# Reshaping a minibinder against DesR

A tryptophan on one of the target's helices is the landmark of this site, with a largely nonpolar patch beside it. The target is the transcriptional regulatory protein DesR from Calidithermus, and the binder is a 69-residue minibinder. Every structure and binding verdict here comes from computation, with nothing measured in an experiment.

Target sequence, possibly a single domain: MLGSSKGVVQVHCRSSWMRHAIQELTARMELPRTVTLLLDYPVGSALELLPLLEPPVVIATASESPYYLQDLIEHAPAAVLTEPMEAAQLERALRLAASGQTLSLPTIPSDQRLTPRERQVLRLLTRGWSDKEIAQELHIGPKTVSHWVLSLRQKMGAENRAQAILHYWGNPPALL

Starting binder: SIEAAKRAILEEMRRSLRAGDRQAVRHLASSYRFLSNLQGPPVVTRLVEEGGRWEIVVESVEEARRRAR

At the start, the binder's first helix lies against target Trp17, while its second runs past target Met18, Ile22 and Tyr41. Each step makes mutations in the current lead, the best binder so far, and they carry forward only if the prediction improves.

## Leu38Phe/Glu59Asp

Binder Leu38, in the second helix, rests on target Glu86 and Ala87 and shares a backbone hydrogen bond with the latter. Binder Glu59 has no lasting contact. Does Leu38Phe/Glu59Asp help or hurt?

It hurts predicted binding. The phenylalanine reaches target Ile22, Leu25, Ala87 and Leu90, but the hydrogen bond is gone. Fitting in the ring may pull the backbone out of position.

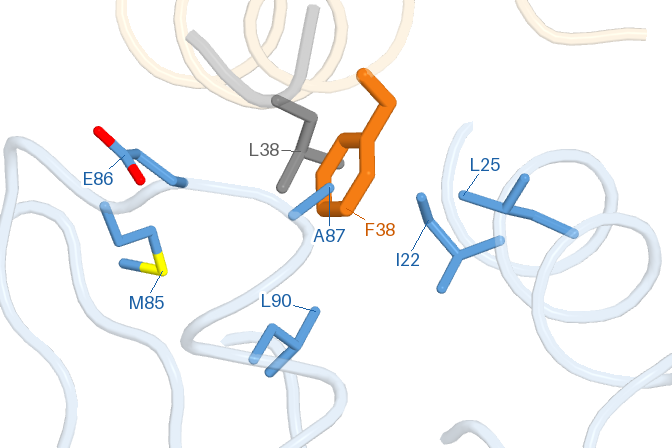
Leu38Phe, with the old side chain gray, the new one orange and target residues, including Ile22, Leu25, Ala87 and Leu90, blue. These views use one predicted model apiece and draw its polar contacts as dashes; a bond that most other predictions lack is treated as absent in the text.

## Ile9Val/Phe34Val

Binder Ile9 touches target Trp17, and binder Phe34 sits among target Met18, Ile22, Leu39, Tyr41 and Met85. If we make Ile9Val/Phe34Val, do we lose affinity?

Yes, predicted affinity falls sharply. No reliable bound arrangement emerges, so there are no new contacts to read. Valine is probably too small to fill the ring's pocket, though shortening Ile9 could contribute.

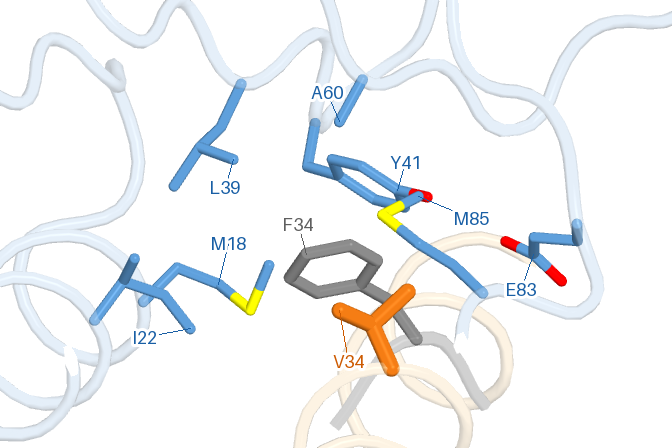
Phe34Val among target Met18, Ile22, Leu39, Tyr41 and Met85.

## His27Glu/Ser31Ala

On the binder's second helix, His27 meets target Pro42 and Ser31 meets target Met18. Is binding tighter or looser after His27Glu/Ser31Ala?

Looser, by prediction. Both new residues keep the same partners, while binder Leu35 parts from target Met18. Nonpolar packing may have suffered, but neither mutation can be singled out.

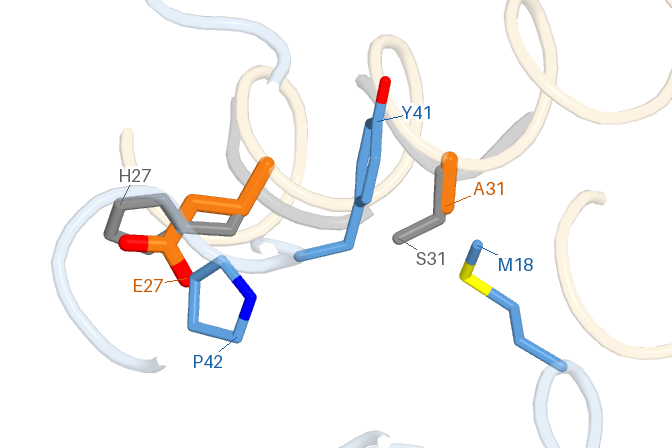
Ser31Ala and His27Glu beside target Met18, Tyr41 and Pro42.

## Ile2Phe/Ala29Val

Binder Ile2, in the first helix, only grazes target Ala21, and binder Ala29 has no regular partner. Does the Ile2Phe/Ala29Val variant hold the target more tightly?

Seemingly not; its modelled grip loosens. Binder Phe2 settles against target Ala21, Ile22 and Leu25, and binder Leu38 gains target Leu90. These added contacts leave the decline unexplained.

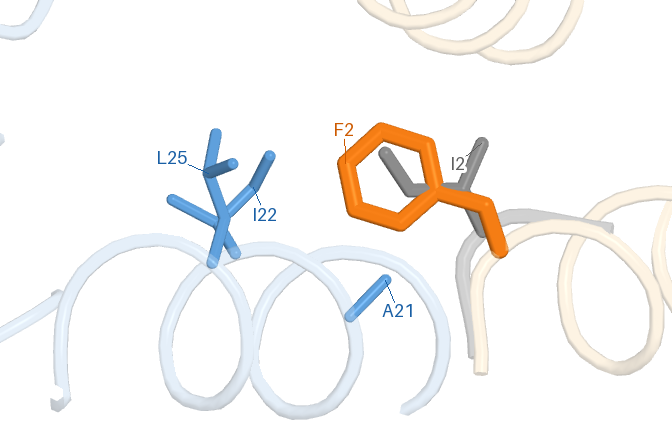
Ile2Phe beside target Ala21, Ile22 and Leu25.

## Val25Ile/Arg26His

In the binder's second helix, Val25 makes no sustained contact and Arg26 brushes target Asn171. Would Val25Ile/Arg26His bind any differently from the current lead?

No, its predicted binding is essentially the same. Ile25 reaches target Leu175, while His26 lies against target Asn171 and Pro173 and hydrogen-bonds to Asn171 and the Ala174 backbone. New bonds to this tail of the target may only repay the cost of displacing water.

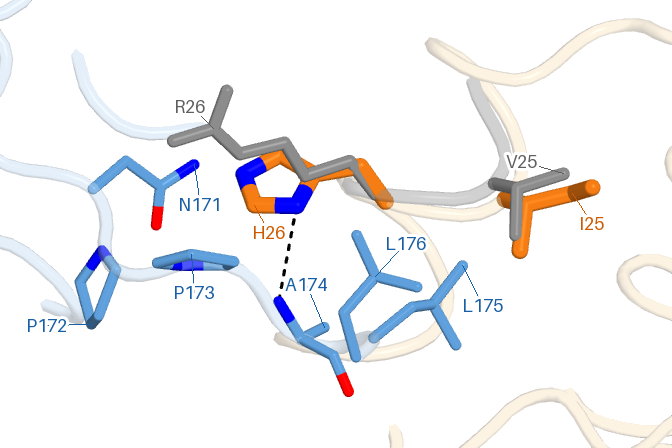
Arg26His and Val25Ile along target Asn171 through Leu176.

## Ser30Arg/Arg46Phe

Binder Ser30 leans on target Tyr41, and binder Arg46, in the first strand, on target Leu175. Can Ser30Arg/Arg46Phe out-bind the current lead?

No, the prediction is a tie. Arg30 keeps target Tyr41 and adds Ala62, and binder Ile9 gains target Met18, but Phe46 merely skims target Leu176. Gains along the helices may offset the loss on the strand.

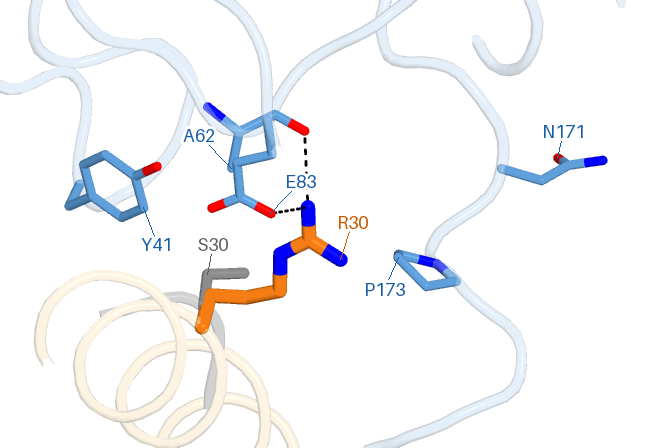
Ser30Arg near target Tyr41, Ala62 and Asn171.

## His27Asp/Ser30Asn

Binder His27 and Ser30, about a helical turn apart, touch target Pro42 and Tyr41 respectively. Does His27Asp/Ser30Asn help or hurt?

It helps predicted binding, and this variant becomes the current lead. Asp27 stays on target Pro42, while Asn30 touches target Tyr41, Ala62 and Pro172 and hydrogen-bonds to Asn171. Binder Arg26 now also meets target Asn171 and Ala174 and bonds to the Pro172 backbone. The short amide plausibly links the central patch to the tail, though the two mutations share the credit.

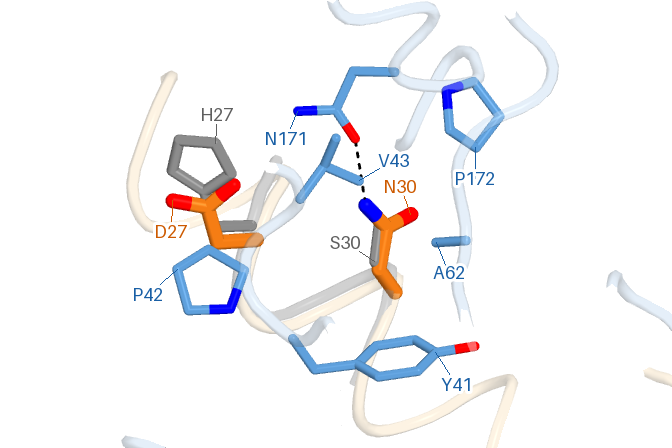
Ser30Asn and His27Asp with target Tyr41, Pro42, Ala62, Asn171 and Pro172.

## Ala8Val/Ala29Arg

Binder Ala8 lies against target Trp17, and binder Ala29 now touches target Ala174. If we make Ala8Val/Ala29Arg, do we lose affinity?

No, computed affinity is kept, and the lead is unchanged. Val8 stays on target Trp17, and Arg29 only brushes the tail. Binder Ile9 trades target Trp17 for Met18, binder Glu12 leaves Trp17, and binder Val25 leaves target Leu175. These outer contacts seem able to rearrange at little cost.

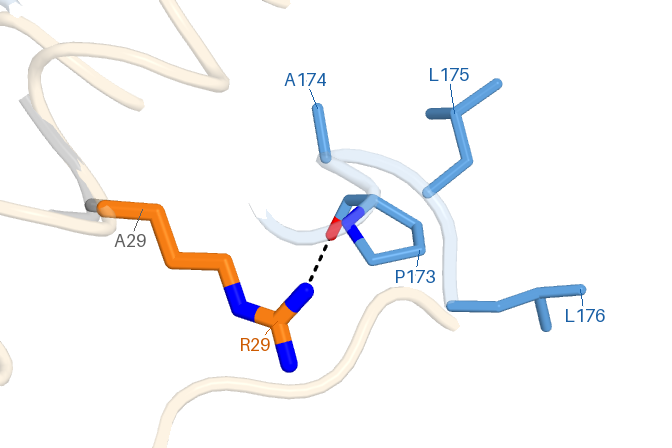
Ala29Arg beside target Pro173 through Leu176.

## Glu12Val/Phe34Leu

Binder Glu12 touches target Trp17, while binder Phe34 fills its pocket, which now includes target Ala60. Tighter or looser binding after Glu12Val/Phe34Leu?

Looser, the prediction says. Val12 still meets target Trp17. Leu34 keeps target Met18, Tyr41 and Met85 but misses Ile22, Leu39 and Ala60, and binder Val25 and Arg26 lose tail contacts. As with valine, a nonpolar side chain smaller than the ring probably underfills the pocket.

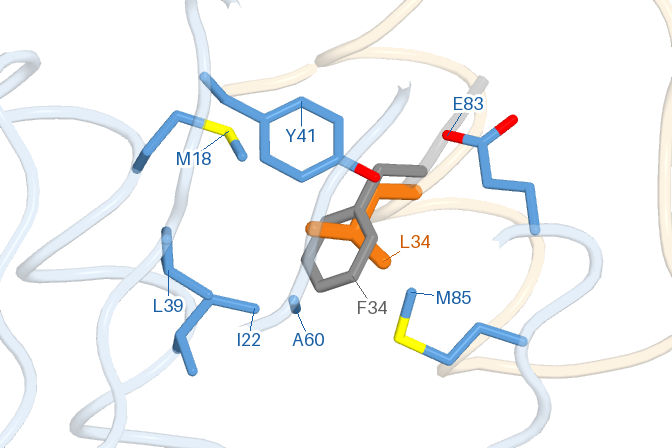
Phe34Leu among target Met18, Ile22, Leu39, Tyr41, Ala60 and Met85.

## Ala8Gly/Pro41Arg

Binder Ala8 sits on target Trp17, and binder Pro41 occupies a loop with no settled target contact. Does the Ala8Gly/Pro41Arg variant hold on more tightly?

Seemingly yes; its predicted grip strengthens, and both mutations join the current lead. Gly8 scarcely reaches target Trp17 and Arg41 finds no partner, while binder Ile2, Glu12 and Arg26 lose target Leu25, Trp17 and Asn171 respectively. The contacts do not explain the gain. Adding glycine and removing proline both free the backbone, which might let the binder settle differently.

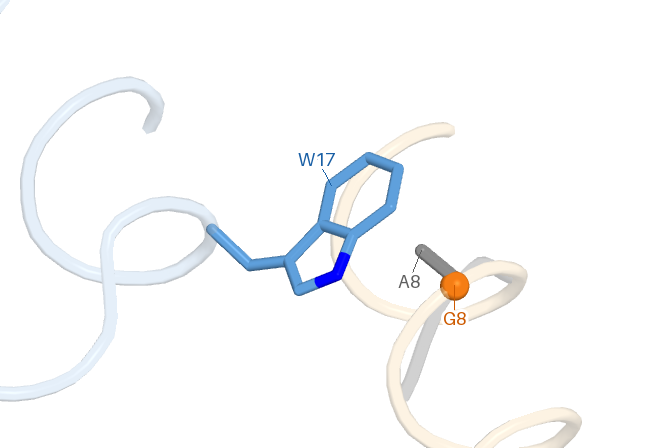
Ala8Gly next to target Trp17.

## Gln23Ser/Arg41Asp

Binder Gln23, in the second helix, grazes target Asn171, and binder Arg41 has no firm contact. Would Gln23Ser/Arg41Asp change how strongly the binder binds?

No, hardly at all in the prediction, so the lead stands. Neither new residue engages the target. Binder Arg26 and Asn30 regain contact with target Asn171, while binder Val44 loses target Leu176. The tolerated reversal suggests that charge at binder position 41 matters little.

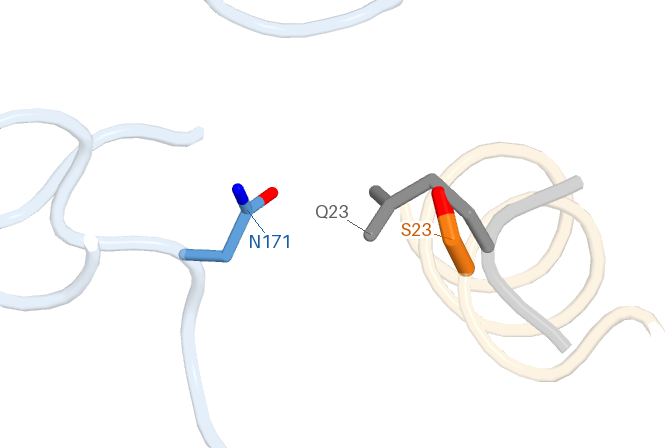
Gln23Ser near target Asn171.

## Gln23Val/Thr45Ile

Binder Gln23 still just reaches target Asn171, and binder Thr45, in the first strand, shares a backbone hydrogen bond with target Leu176. Can Gln23Val/Thr45Ile out-bind the current lead?

Yes, it is predicted to, and it takes over as lead. Val23 has no stable contact, while Ile45 exchanges the hydrogen bond for packing against target Leu175. Binder Ile9 gains target Met18, and binder Arg26 and Asn30 return to target Asn171, although binder Arg33 loses its salt bridge to target Glu83. Pairing isoleucine with leucine is a plausible nonpolar gain, but that mutation is never tested alone.

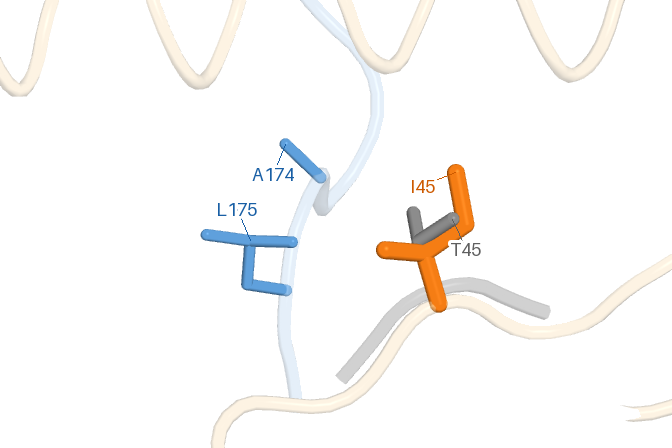
Thr45Ile beside target Ala174 and Leu175.

## Ser1Tyr/Asp27Phe

Binder Ser1 hydrogen-bonds through its backbone to target Glu24, and binder Asp27 rests on target Pro42. Does Ser1Tyr/Asp27Phe help or hurt?

It hurts predicted binding badly. Tyr1 lies against target Glu24 without the bond, and Phe27 stays on target Pro42. Binder Ile9 loses target Met18, and binder Arg26 loses target Asn171 and Ala174. Either ring, or both, may be bulky enough to disturb contacts elsewhere.

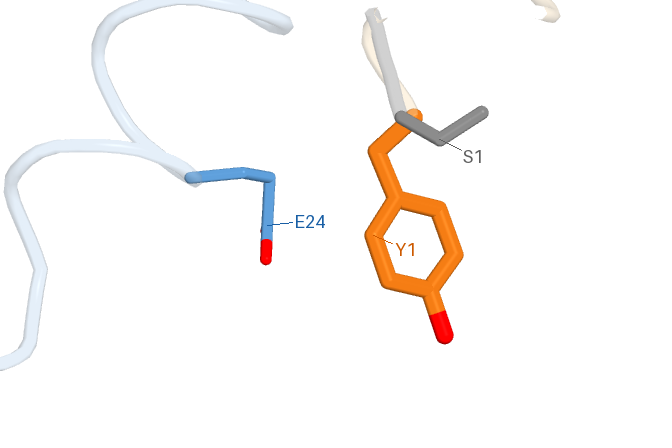
Ser1Tyr next to target Glu24.

## Ile2Trp/Leu38Gln

Binder Ile2 skims target Ala21. Binder Leu38 now touches target Met85, Glu86 and Leu90, with backbone-to-backbone hydrogen bonds to Met85 and Ala87. Is binding tighter or looser after Ile2Trp/Leu38Gln?

Looser, as modelled. Trp2 covers target Ala21, Ile22 and Leu25 and bonds to the Ala21 backbone, but binder Ser1 loses its bond to target Glu24. Gln38 touches target Leu25 and bonds to the backbone of Met85 and Ala87, giving up leucine's packing. A polar amide may suit this spot poorly, and a ring at binder position 2 again accompanies a decline.

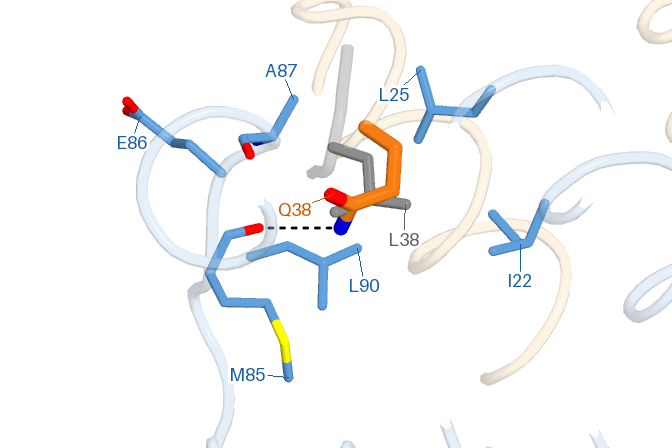
Leu38Gln among target Leu25, Met85, Glu86, Ala87 and Leu90.

## Ala29Lys/Leu35Tyr

Binder Ala29 lightly touches target Ala174 and Leu175, and binder Leu35 presses on target Met18. Does the Ala29Lys/Leu35Tyr variant grip the target more tightly?

Seemingly not; its computed grip loosens greatly. The binder shifts, with Tyr35 on target Ala21 and Ile22 and Lys29 unpartnered. Binder Ala5, Ile9 and Val25 lose target Trp17, Met18 and Leu175 respectively, though the salt bridge to target Glu83 returns. Since arginine is tolerated at binder position 29, crowding by the tyrosine is the likelier cause.

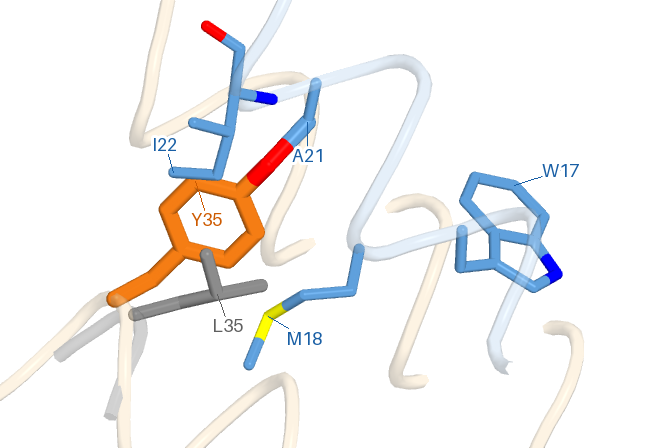
Leu35Tyr beside target Trp17, Met18, Ala21 and Ile22.

## Ser1Asn/Ala4Gly

Binder Ser1 has its backbone bond to target Glu24, and binder Ala4 grazes target Trp17. Would Ser1Asn/Ala4Gly bind any differently from the current lead?

No, expected binding is about the same. Asn1 keeps the bond, Gly4 has no lasting contact, and binder Glu12 returns to target Trp17. A bond made by the backbone can apparently survive a modest change of side chain.

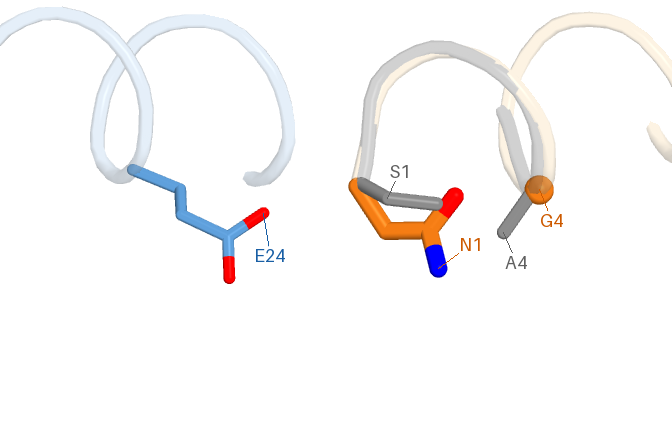
Ser1Asn and Ala4Gly with target Glu24.

## Asn30Asp/Phe34Tyr

Binder Asn30 links target Tyr41 and Ala62 with Asn171 and Pro172, while binder Phe34 occupies its pocket. Can Asn30Asp/Phe34Tyr out-bind the current lead?

No, it ties in predicted binding. Asp30 keeps target Tyr41 and Ala62 but releases the tail, and Tyr34 retains target Met18, Leu39, Tyr41 and Ala60. Binder Arg26 and Arg33 lose contacts with target Ala174, while binder Leu47 gains target Leu176. Keeping a ring may preserve enough pocket packing, and the bond to target Asn171 appears dispensable here.

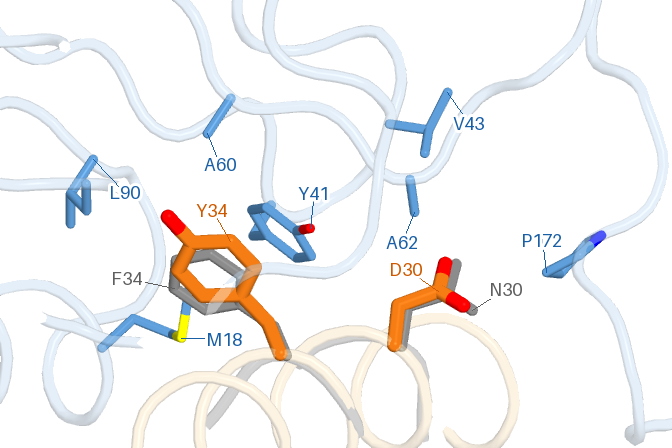
Phe34Tyr and Asn30Asp with target Met18, Tyr41, Ala60, Ala62 and Pro172.

## Ala4Thr/Arg33Ser

Binder Ala4 brushes target Trp17, and binder Arg33 lies against target Ala174 and hydrogen-bonds to its backbone. Does Ala4Thr/Arg33Ser help or hurt?

Neither, according to the prediction. Thr4 still only brushes target Trp17, Ser33 has no regular partner, and binder Arg26 loses target Ala174. Contacts made by long, flexible arginines at this edge may be worth little.

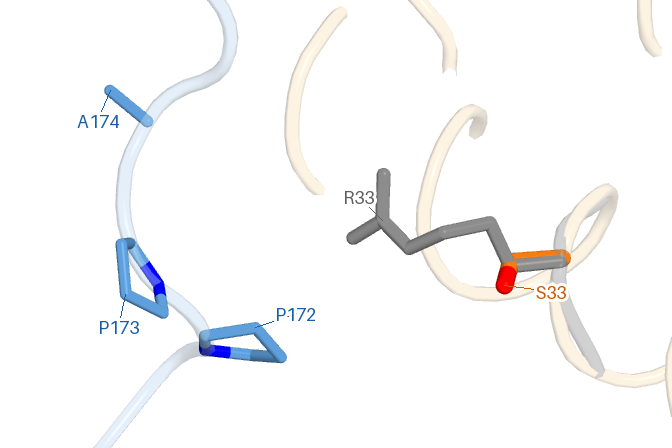
Arg33Ser near target Pro172, Pro173 and Ala174.

## Which design comes out on top?

The best design is the lead formed at the Gln23Val/Thr45Ile step. It carries Ala8Gly/Gln23Val/His27Asp/Ser30Asn/Pro41Arg/Thr45Ile and is predicted to bind far better than the start, with a confidently modelled interface.

Final binder: SIEAAKRGILEEMRRSLRAGDRVAVRDLANSYRFLSNLQGRPVVIRLVEEGGRWEIVVESVEEARRRAR

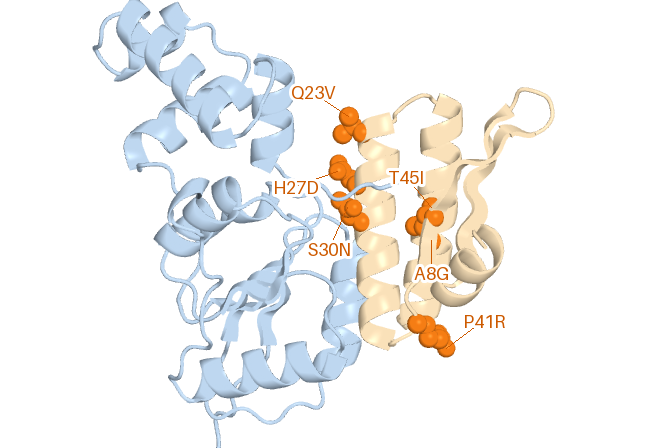
The final complex, with the target pale blue, the binder pale orange and side chains that differ from the start as orange spheres.

## What does this target want from a binder?

The predictions favor an interface centred on the binder's second helix. Position 34 needs a ring, phenylalanine or tyrosine, in the pocket lined by target Met18, Leu39, Tyr41 and Ala60. Leucine suits binder position 35, against target Met18, and position 38, where the backbone bonds to target Met85 and Ala87. Short polar residues at binder positions 27 and 30 do well as a pair beside target Pro42 and Tyr41.

Around that centre, the favored design places binder Ala5 and Ile9 on target Trp17, keeps the backbone bond from binder position 1 to target Glu24, and offers nonpolar Val25, Ile45 and Leu47 to target Leu175. Binder positions 4, 33 and 41 appear tolerant.

The predictions argue against smaller side chains at binder position 34, rings at 1, 2, 27, 35 or 38, glutamine at 38, and the His27Glu/Ser31Ala combination. Because the mutations come in pairs, each single-position preference is an inference. Above all, the predictions favor preserving the central fit, since added contacts alone often bring no gain.